Engineer: The target is 6,7-dimethyl-8-ribityllumazine synthase: MGQTFEGHLVAEGLKVGIVVGRFNEFITSKLLGGAEDALRRHGASEADVDVAWVPGAFEIPFAAKKMAESGKYDAIITLGTVIRGSTPHFDYVCNEVAKGVGALNMSTGIPVIFGVLTTDTIEQAVERAGTKAGNKGWEAAAAAIEMANLSKELSK

The starting nanobody, numbered sequentially along its chain, is: QVQLQESGGGSVQPGGSLTLSCAASGYTGRILLSGWFRQAPGKENEGVAAIRVSTGRITYADSVKGRFTISRDNAKDTVYLRMNSLKPEDTAIYYCASLLRDYDTGDEDIYWGQGTQVTVSS

This is the structural model for those sequences.
């Protein structure tokens, strides 16, 4: 009978890095608040959660790479907001961020979670940065906890 | 109950100036960010300027850099938007916004003013 591997939602003892884009700061601040709240409620210590601010979503992969390569973290959460009406290069930014974050999982071997909102309107982004589980930042942190623990299980 | 009261809107000719203000009252908690959004006729709502209260760090939309200045008077809980060199494309309803952390729950939420009209007509 084969094994089933699962990452439990227990953040106690995890070290987590968060990269957050400053562009659309009202939204990204709510995403960060959601992520920090999810980590805390699952047992993470504030001292084990580091936050790096970058100018915008396009700069997220660079900072995430630096954090992932530092060897300090069990997972990296990336948070940002790209709204079609607020950037003339919407598709380019969205594609570059998604590709960059995805590539980091393969090249660094630690979970790097994509928590970047890509919406047509500010109102849509506000809805995705809601309270608790309705918050993309919360969802990204929950995924980070799960993937960090799954990664440890798979490496035993 | 949280109230954000805008004032200072109006009509002005291109090249003119206006200063918007927004006073916050009726809240329990801490304001993390104050800022301005706008919605022009037939267009989507967009961020204009924001100031982070704890650090004083300011951001602007590219379309207003060099023309608009945001500032905050912490003693009066009032944020200002000084708009210079106004253009017809600046015509919009301007909304004050505050990101507020509640003392009791720790929840963070965005509160909006009712909006003030700015019209720049040739």
């Amino acid at each position: 009978m084969g094994q089933t591997f699962e990452g439990h939602l227990v953040a106690e003892g995890l070290k987590v890095g968060i990269v957050v884009g400053r562009f659309n700061e009202f939204i990204t601040s709510k995403l960060l608040g959601g992520a920090e709240d999810a980590l805390r409620r699952h047992g993470a210590s504030e001292a084990d959660v580091d936050v790096a601010w970058v100018p915008g979503a396009f700069e997220i992969p660079f900072a995430a790479k630096k954090m992932a390569e530092s060897g300090k973290y069990d997972a990296i959460i990336t948070l940002g907001t790209v709204i079609r009406g607020s950037t003339p290069h919407f598709d380019y930014v969205c594609n570059e961020v998604a590709k960059g974050v995805g590539a980091l999982n393969m090249s660094t071997g630690i979970p790097v979670i994509f928590g970047v909102l890509t919406t047509d309107t500010i109102e849509q982004a506000v809805e995705r940065a809601g309270t608790k589980a309705g918050n993309k930042g919360w969802e990204a942190a929950a995924a980070a906890i799960e993937m960090a623990n799954l990664s440890k299980e798979l490496s035993k | 109950q949280v109230q954000l009261q805008e004032s200072g809107g109006g009509s002005v000719q291109p090249g003119g100036s206006l200063t918007l203000s927004c006073a916050a009252s009726g809240y329990t908690g801490r304001i993390l960010l104050s800022g301005w959004f706008r919605q022009a006729p037939g267009k989507e709502n967009e961020g204009v300027a924001a100031i982070r209260v704890s650090t004083g760090r300011i951001t602007y939309a590219d379309s207003v850099k060099g023309r608009f200045t945001i500032s905050r008077d912490n003693a009066k809980d009032t944020v200002y938007l000084r708009m210079n060199s106004l253009k017809p494309e600046d015509t919009a309803i301007y909304y004050c916004a505050s990101l507020l952390r509640d003392y009791d729950t720790g929840d963070e939420d965005i509160y909006w003013g009712q909006g003030t009209q700015v019209t720049v007509s040739s």

Analyst: All structures and binding effects here are computed, not measured.

Engineer: The first design changes the binder's Glu108 to Val in CDR3. The glutamate has a backbone hydrogen bond with target Lys30.

Analyst: It is predicted to stabilize the complex and becomes the baseline. Valine rests against the target's Lys30 and Gly33, and binder Arg101 gains a salt bridge to target Glu36. Glycine leaves a patch of helix exposed, which may suit a nonpolar neighbor.

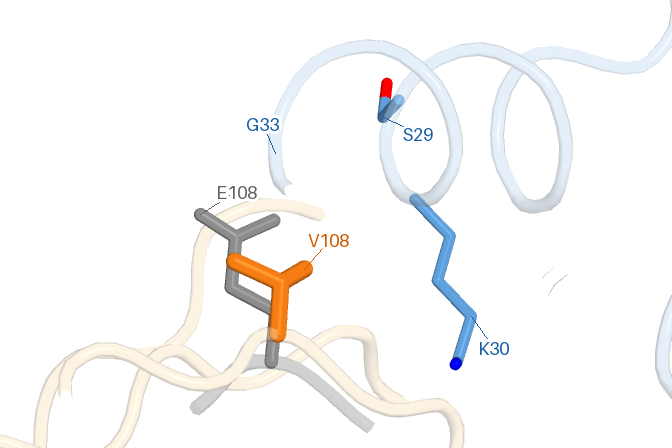
Glu108 to Val beside target Ser29, Lys30 and Gly33, with the old side chain gray, the new one orange and the target blue. Dashes in these pictures mark polar contacts in a single prediction; the text goes by what most predictions agree on, which may be fewer bonds.

Engineer: What about Ser34 to Met in CDR1? The serine only grazes target Phe26.

Analyst: Predicted stability is about the same, so the baseline stays. Methionine also just skims Phe26, and its extra length apparently adds nothing.

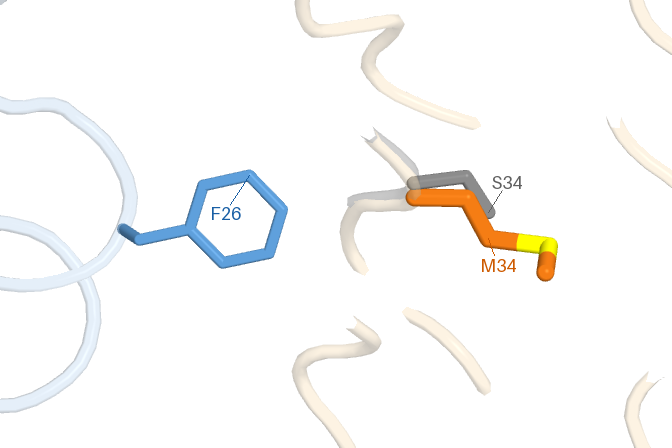
Ser34 to Met near target Phe26.

Engineer: And Asp109 to Tyr? This CDR3 aspartate lies against target Lys30 and forms a salt bridge with it.

Analyst: That is predicted to destabilize the complex severely. Tyrosine only brushes the target's Lys30 and Thr131. Losing the charge pair is the likely cost, and new contacts elsewhere do not make up for it.

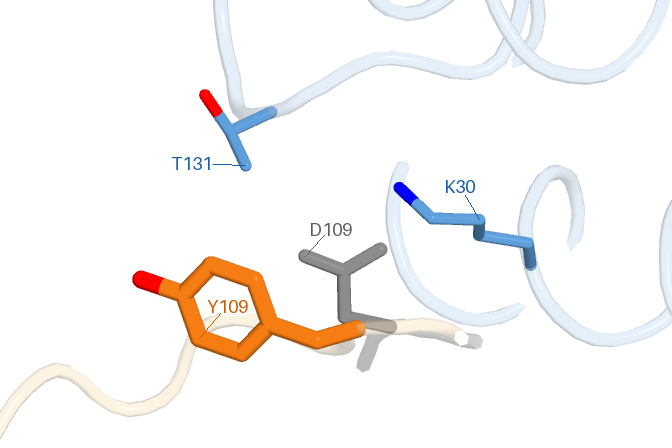
Asp109 to Tyr beside target Lys30 and Thr131.

Engineer: Next is Tyr103 to Phe, at a CDR3 position with no lasting target contact.

Analyst: The prediction is essentially unchanged. Phenylalanine makes no steady contact either, so the hydroxyl seems dispensable.

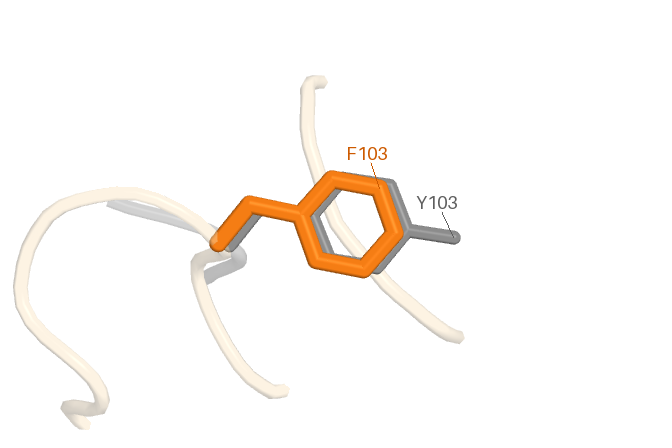
Tyr103 to Phe, with no target residue close enough to draw.

Engineer: How does Arg52 to Lys fare in CDR2? The arginine has a salt bridge to target Glu25 and a hydrogen bond to target Ser29.

Analyst: It is predicted to destabilize the complex. Lysine has only glancing contact with the target's Glu25 and Trp53, while binder Arg57 takes up the salt bridge. Charge alone seems insufficient: arginine's broad guanidinium group can serve several partners at once.

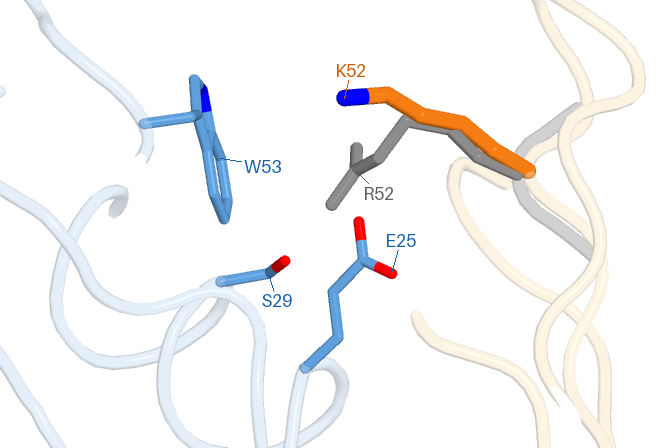
Arg52 to Lys among target Glu25, Ser29 and Trp53.

Engineer: Suppose Arg52 to Gly comes with Arg57 to Leu. The first arginine engages target Glu25 and Ser29, and the second, also in CDR2, leans on target Arg22 despite their like charges.

Analyst: A large destabilization is predicted, with no reliable placement of the binder. Removing both arginines plausibly leaves Glu25 without a partner, though their separate effects cannot be read from this design.

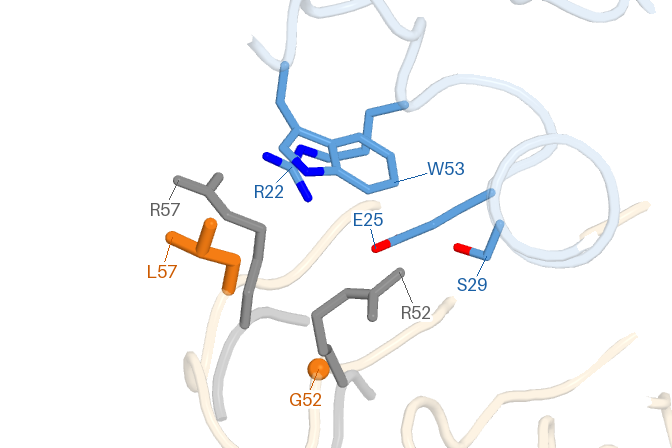
Arg52 to Gly and Arg57 to Leu near target Arg22, Glu25, Ser29 and Trp53.

Engineer: What about Arg57 to Glu with Ile110 to Phe? Arg57 adjoins target Arg22, and Ile110 in CDR3 nestles against the target's Phe26 and Lys30.

Analyst: The pair is predicted to destabilize the complex greatly, and the binding arrangement becomes uncertain. Glutamate might complement Arg22, but it could also repel target Glu25, and phenylalanine may crowd the space that isoleucine fills. Either mutation could be responsible.

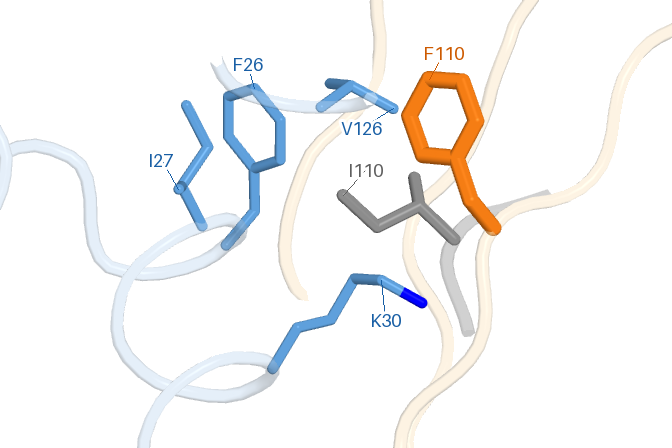
Ile110 to Phe among target Phe26, Ile27, Lys30 and Val126.

Engineer: Now take Asp102 to Leu, Tyr103 to Phe and Val108 to Leu, all in CDR3. Only Val108 has steady target contacts, at Lys30 and Gly33.

Analyst: Together they are predicted to stabilize the complex, and all three enter the baseline. Leu108 lightly touches the target's Ser29, Lys30, Gly33 and Thr131, while the other two still lack steady contacts. Binder Asp107 no longer sits near the like charge of target Asp37, which may help, but the Arg101 bridge to Glu36 is lost. Phe103 made no difference alone, and the contacts do not clearly explain the gain.

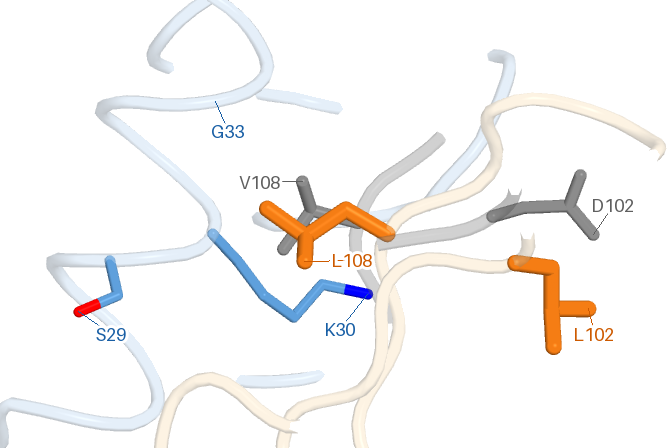
Val108 to Leu and Asp102 to Leu, with target Ser29, Lys30 and Gly33.

Engineer: Does Ser34 to Met behave differently on this baseline? The serine is still at the fringe of target Phe26.

Analyst: Again the predicted stability hardly moves, and serine stays. Methionine's contact with Phe26 remains marginal.

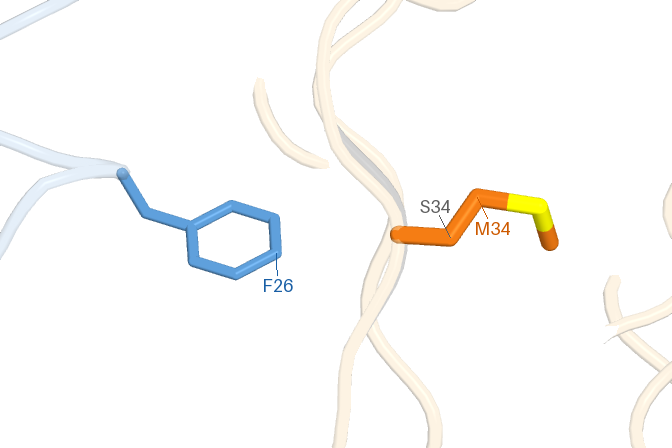
Ser34 to Met on the updated baseline, near target Phe26.

Engineer: Consider Leu33 to Ile, Ser34 to Arg and Gly35 to Asp in CDR1. Leu33 sits against the target's Glu25 and Phe26, and the other two skim Phe26.

Analyst: The predicted result is strong destabilization, and the binder shifts position. Ile33 now meets the target's Ser29 and Lys30, Asp35 pairs with Lys30, and Arg34 has no steady partner. The binder's framework residues Phe37 and Asn45 lose their contacts with target Ile122 and Glu123, respectively. New charges beside the Phe26 ring may force the move, though no mutation is isolated.

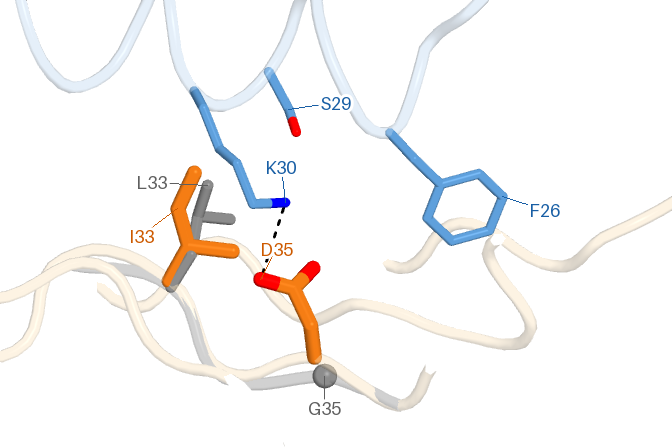
Leu33 to Ile and Gly35 to Asp near target Phe26, Ser29 and Lys30, with the old binder laid onto the new pose.

Engineer: And Leu33 to Ile with Arg52 to Lys? The leucine contacts target Glu25 and Phe26, while the arginine bonds to Glu25 and Ser29 and lies near Arg22.

Analyst: This is predicted to destabilize the complex by a wide margin. Isoleucine keeps the same neighbors, and lysine bridges to Glu25 but loses the Ser29 hydrogen bond. Lys52 alone was unfavorable on an earlier baseline, so it probably contributes. Isoleucine's branching near the backbone may add to the cost.

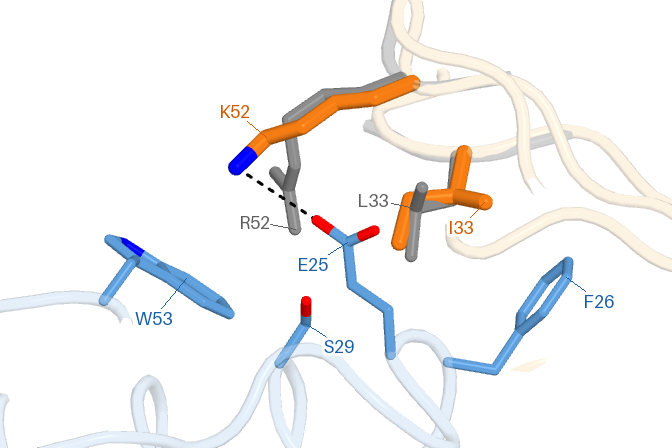
Leu33 to Ile and Arg52 to Lys beside target Glu25, Phe26, Ser29 and Trp53.

Engineer: What happens with Leu99 to Asn and Ile110 to Asn? Both CDR3 residues press against the target's Phe26 and Lys30.

Analyst: Predicted stability falls sharply, and no dependable docked arrangement emerges. Polar amides are probably poor replacements for the hydrocarbon covering the phenylalanine ring and the lysine's stem.

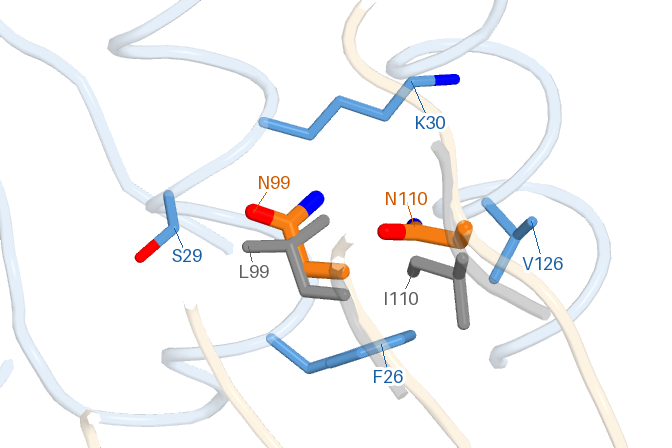
Leu99 to Asn and Ile110 to Asn near target Phe26, Ser29, Lys30 and Val126.

Engineer: Another design combines Gly35 to Ser, Arg57 to Phe and Leu99 to Asp. Gly35 grazes target Phe26, Arg57 contacts target Arg22, and Leu99 covers Phe26 and Lys30.

Analyst: The combination is predicted to be heavily destabilizing, leaving the binder's position unresolved. Burying a carboxylate against Phe26 is a plausible cause, but the other mutations may share the blame.

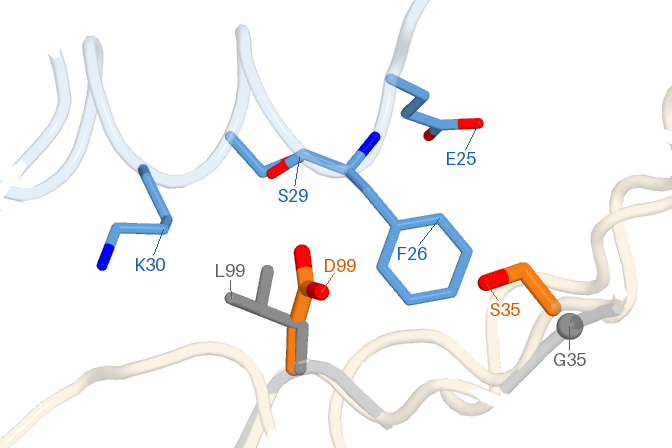
Leu99 to Asp and Gly35 to Ser near target Glu25, Phe26, Ser29 and Lys30, with the variant laid onto the earlier design's pose.

Engineer: How about Asp104 to Ser? This CDR3 aspartate has no persistent partner on the target.

Analyst: The predicted effect is neutral, so it is not kept. Serine finds no partner either, suggesting the charge matters little there.

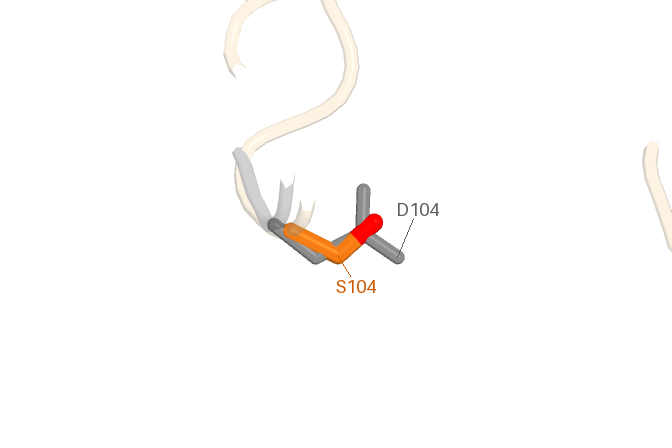
Asp104 to Ser, with no target residue within drawing range.

Engineer: Next come Leu32 to Ile in CDR1 and Leu100 to Ile in CDR3. Neither leucine touches the target consistently.

Analyst: They are predicted to stabilize the complex, and both join the baseline. Neither isoleucine makes steady contact, but binder Leu108 now settles against target Gly33. Each mutation neighbors an interface residue, Leu33 or Leu99, so an effect on loop shape is possible, although the contacts do not establish it.

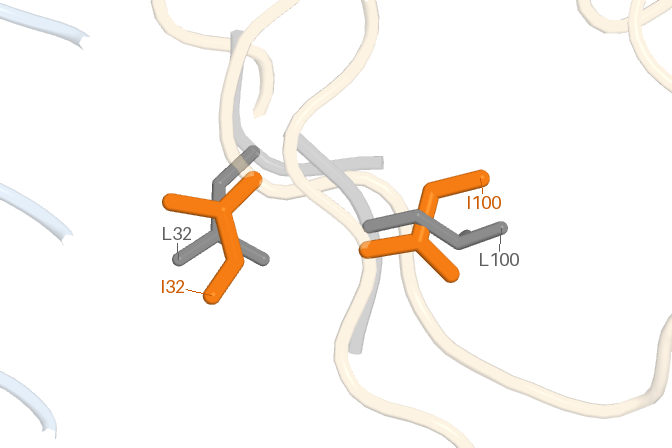
Leu32 to Ile and Leu100 to Ile, with no target residue near enough to show.

Engineer: What about Asp107 to Asn, Leu108 to Ile and Asp109 to Glu in CDR3? Asp107 rests on target Thr131 and Leu108 on Gly33, while Asp109 has a salt bridge to Lys30 and a hydrogen bond to Thr131.

Analyst: These are predicted to destabilize the complex. Asn107 only brushes Thr131, Ile108 trades the Gly33 contact for a backbone hydrogen bond with Lys30, and Glu109 keeps the salt bridge but loses the Thr131 bond. Binder Arg101 also loses a salt bridge to target Asp37. The loop seems sensitive to exact shape, though the cost cannot be assigned to one mutation.

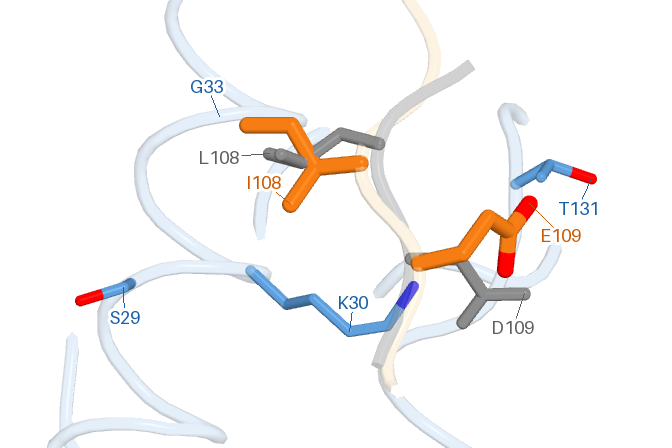
Leu108 to Ile and Asp109 to Glu beside target Ser29, Lys30, Gly33 and Thr131.

Engineer: Which design is best overall?

Analyst: The one carrying Leu32 to Ile, Leu100 to Ile, Asp102 to Leu, Tyr103 to Phe and Glu108 to Leu. Its complex is predicted to be far more stable than the starting one, with a confidently modelled interface. Its sequence is: QVQLQESGGGSVQPGGSLTLSCAASGYTGRIILSGWFRQAPGKENEGVAAIRVSTGRITYADSVKGRFTISRDNAKDTVYLRMNSLKPEDTAIYYCASLIRLFDTGDLDIYWGQGTQVTVSS

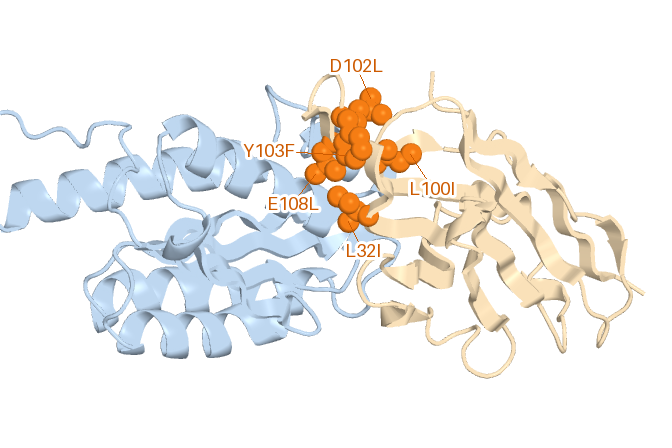
The final complex, with the target pale blue, the binder pale orange and side chains that differ from the start as orange spheres.

Engineer: So what does this target want from a binder?

Analyst: The predictions favor a nonpolar cradle around the target's helical Phe26, supplied by binder Leu33, Phe37, Ala50, Ala97, Leu99 and Ile110. Around it, they favor arginine at binder position 52 for target Glu25 and Ser29, aspartate at 109 for target Lys30 and Thr131, and valine or leucine at 108 over target Gly33. Binder Arg101 pairs with target Asp37, and the framework reaches target Ile122 and Glu123.

They disfavor lysine at 52, tyrosine at 109, and combinations that put polar or charged groups into the cradle. Every design replacing Arg57 fares poorly despite its like-charged neighbor Arg22, though it never changes alone. The predicted gains come from keeping the core intact while adjusting position 108 and loop residues outside the direct interface.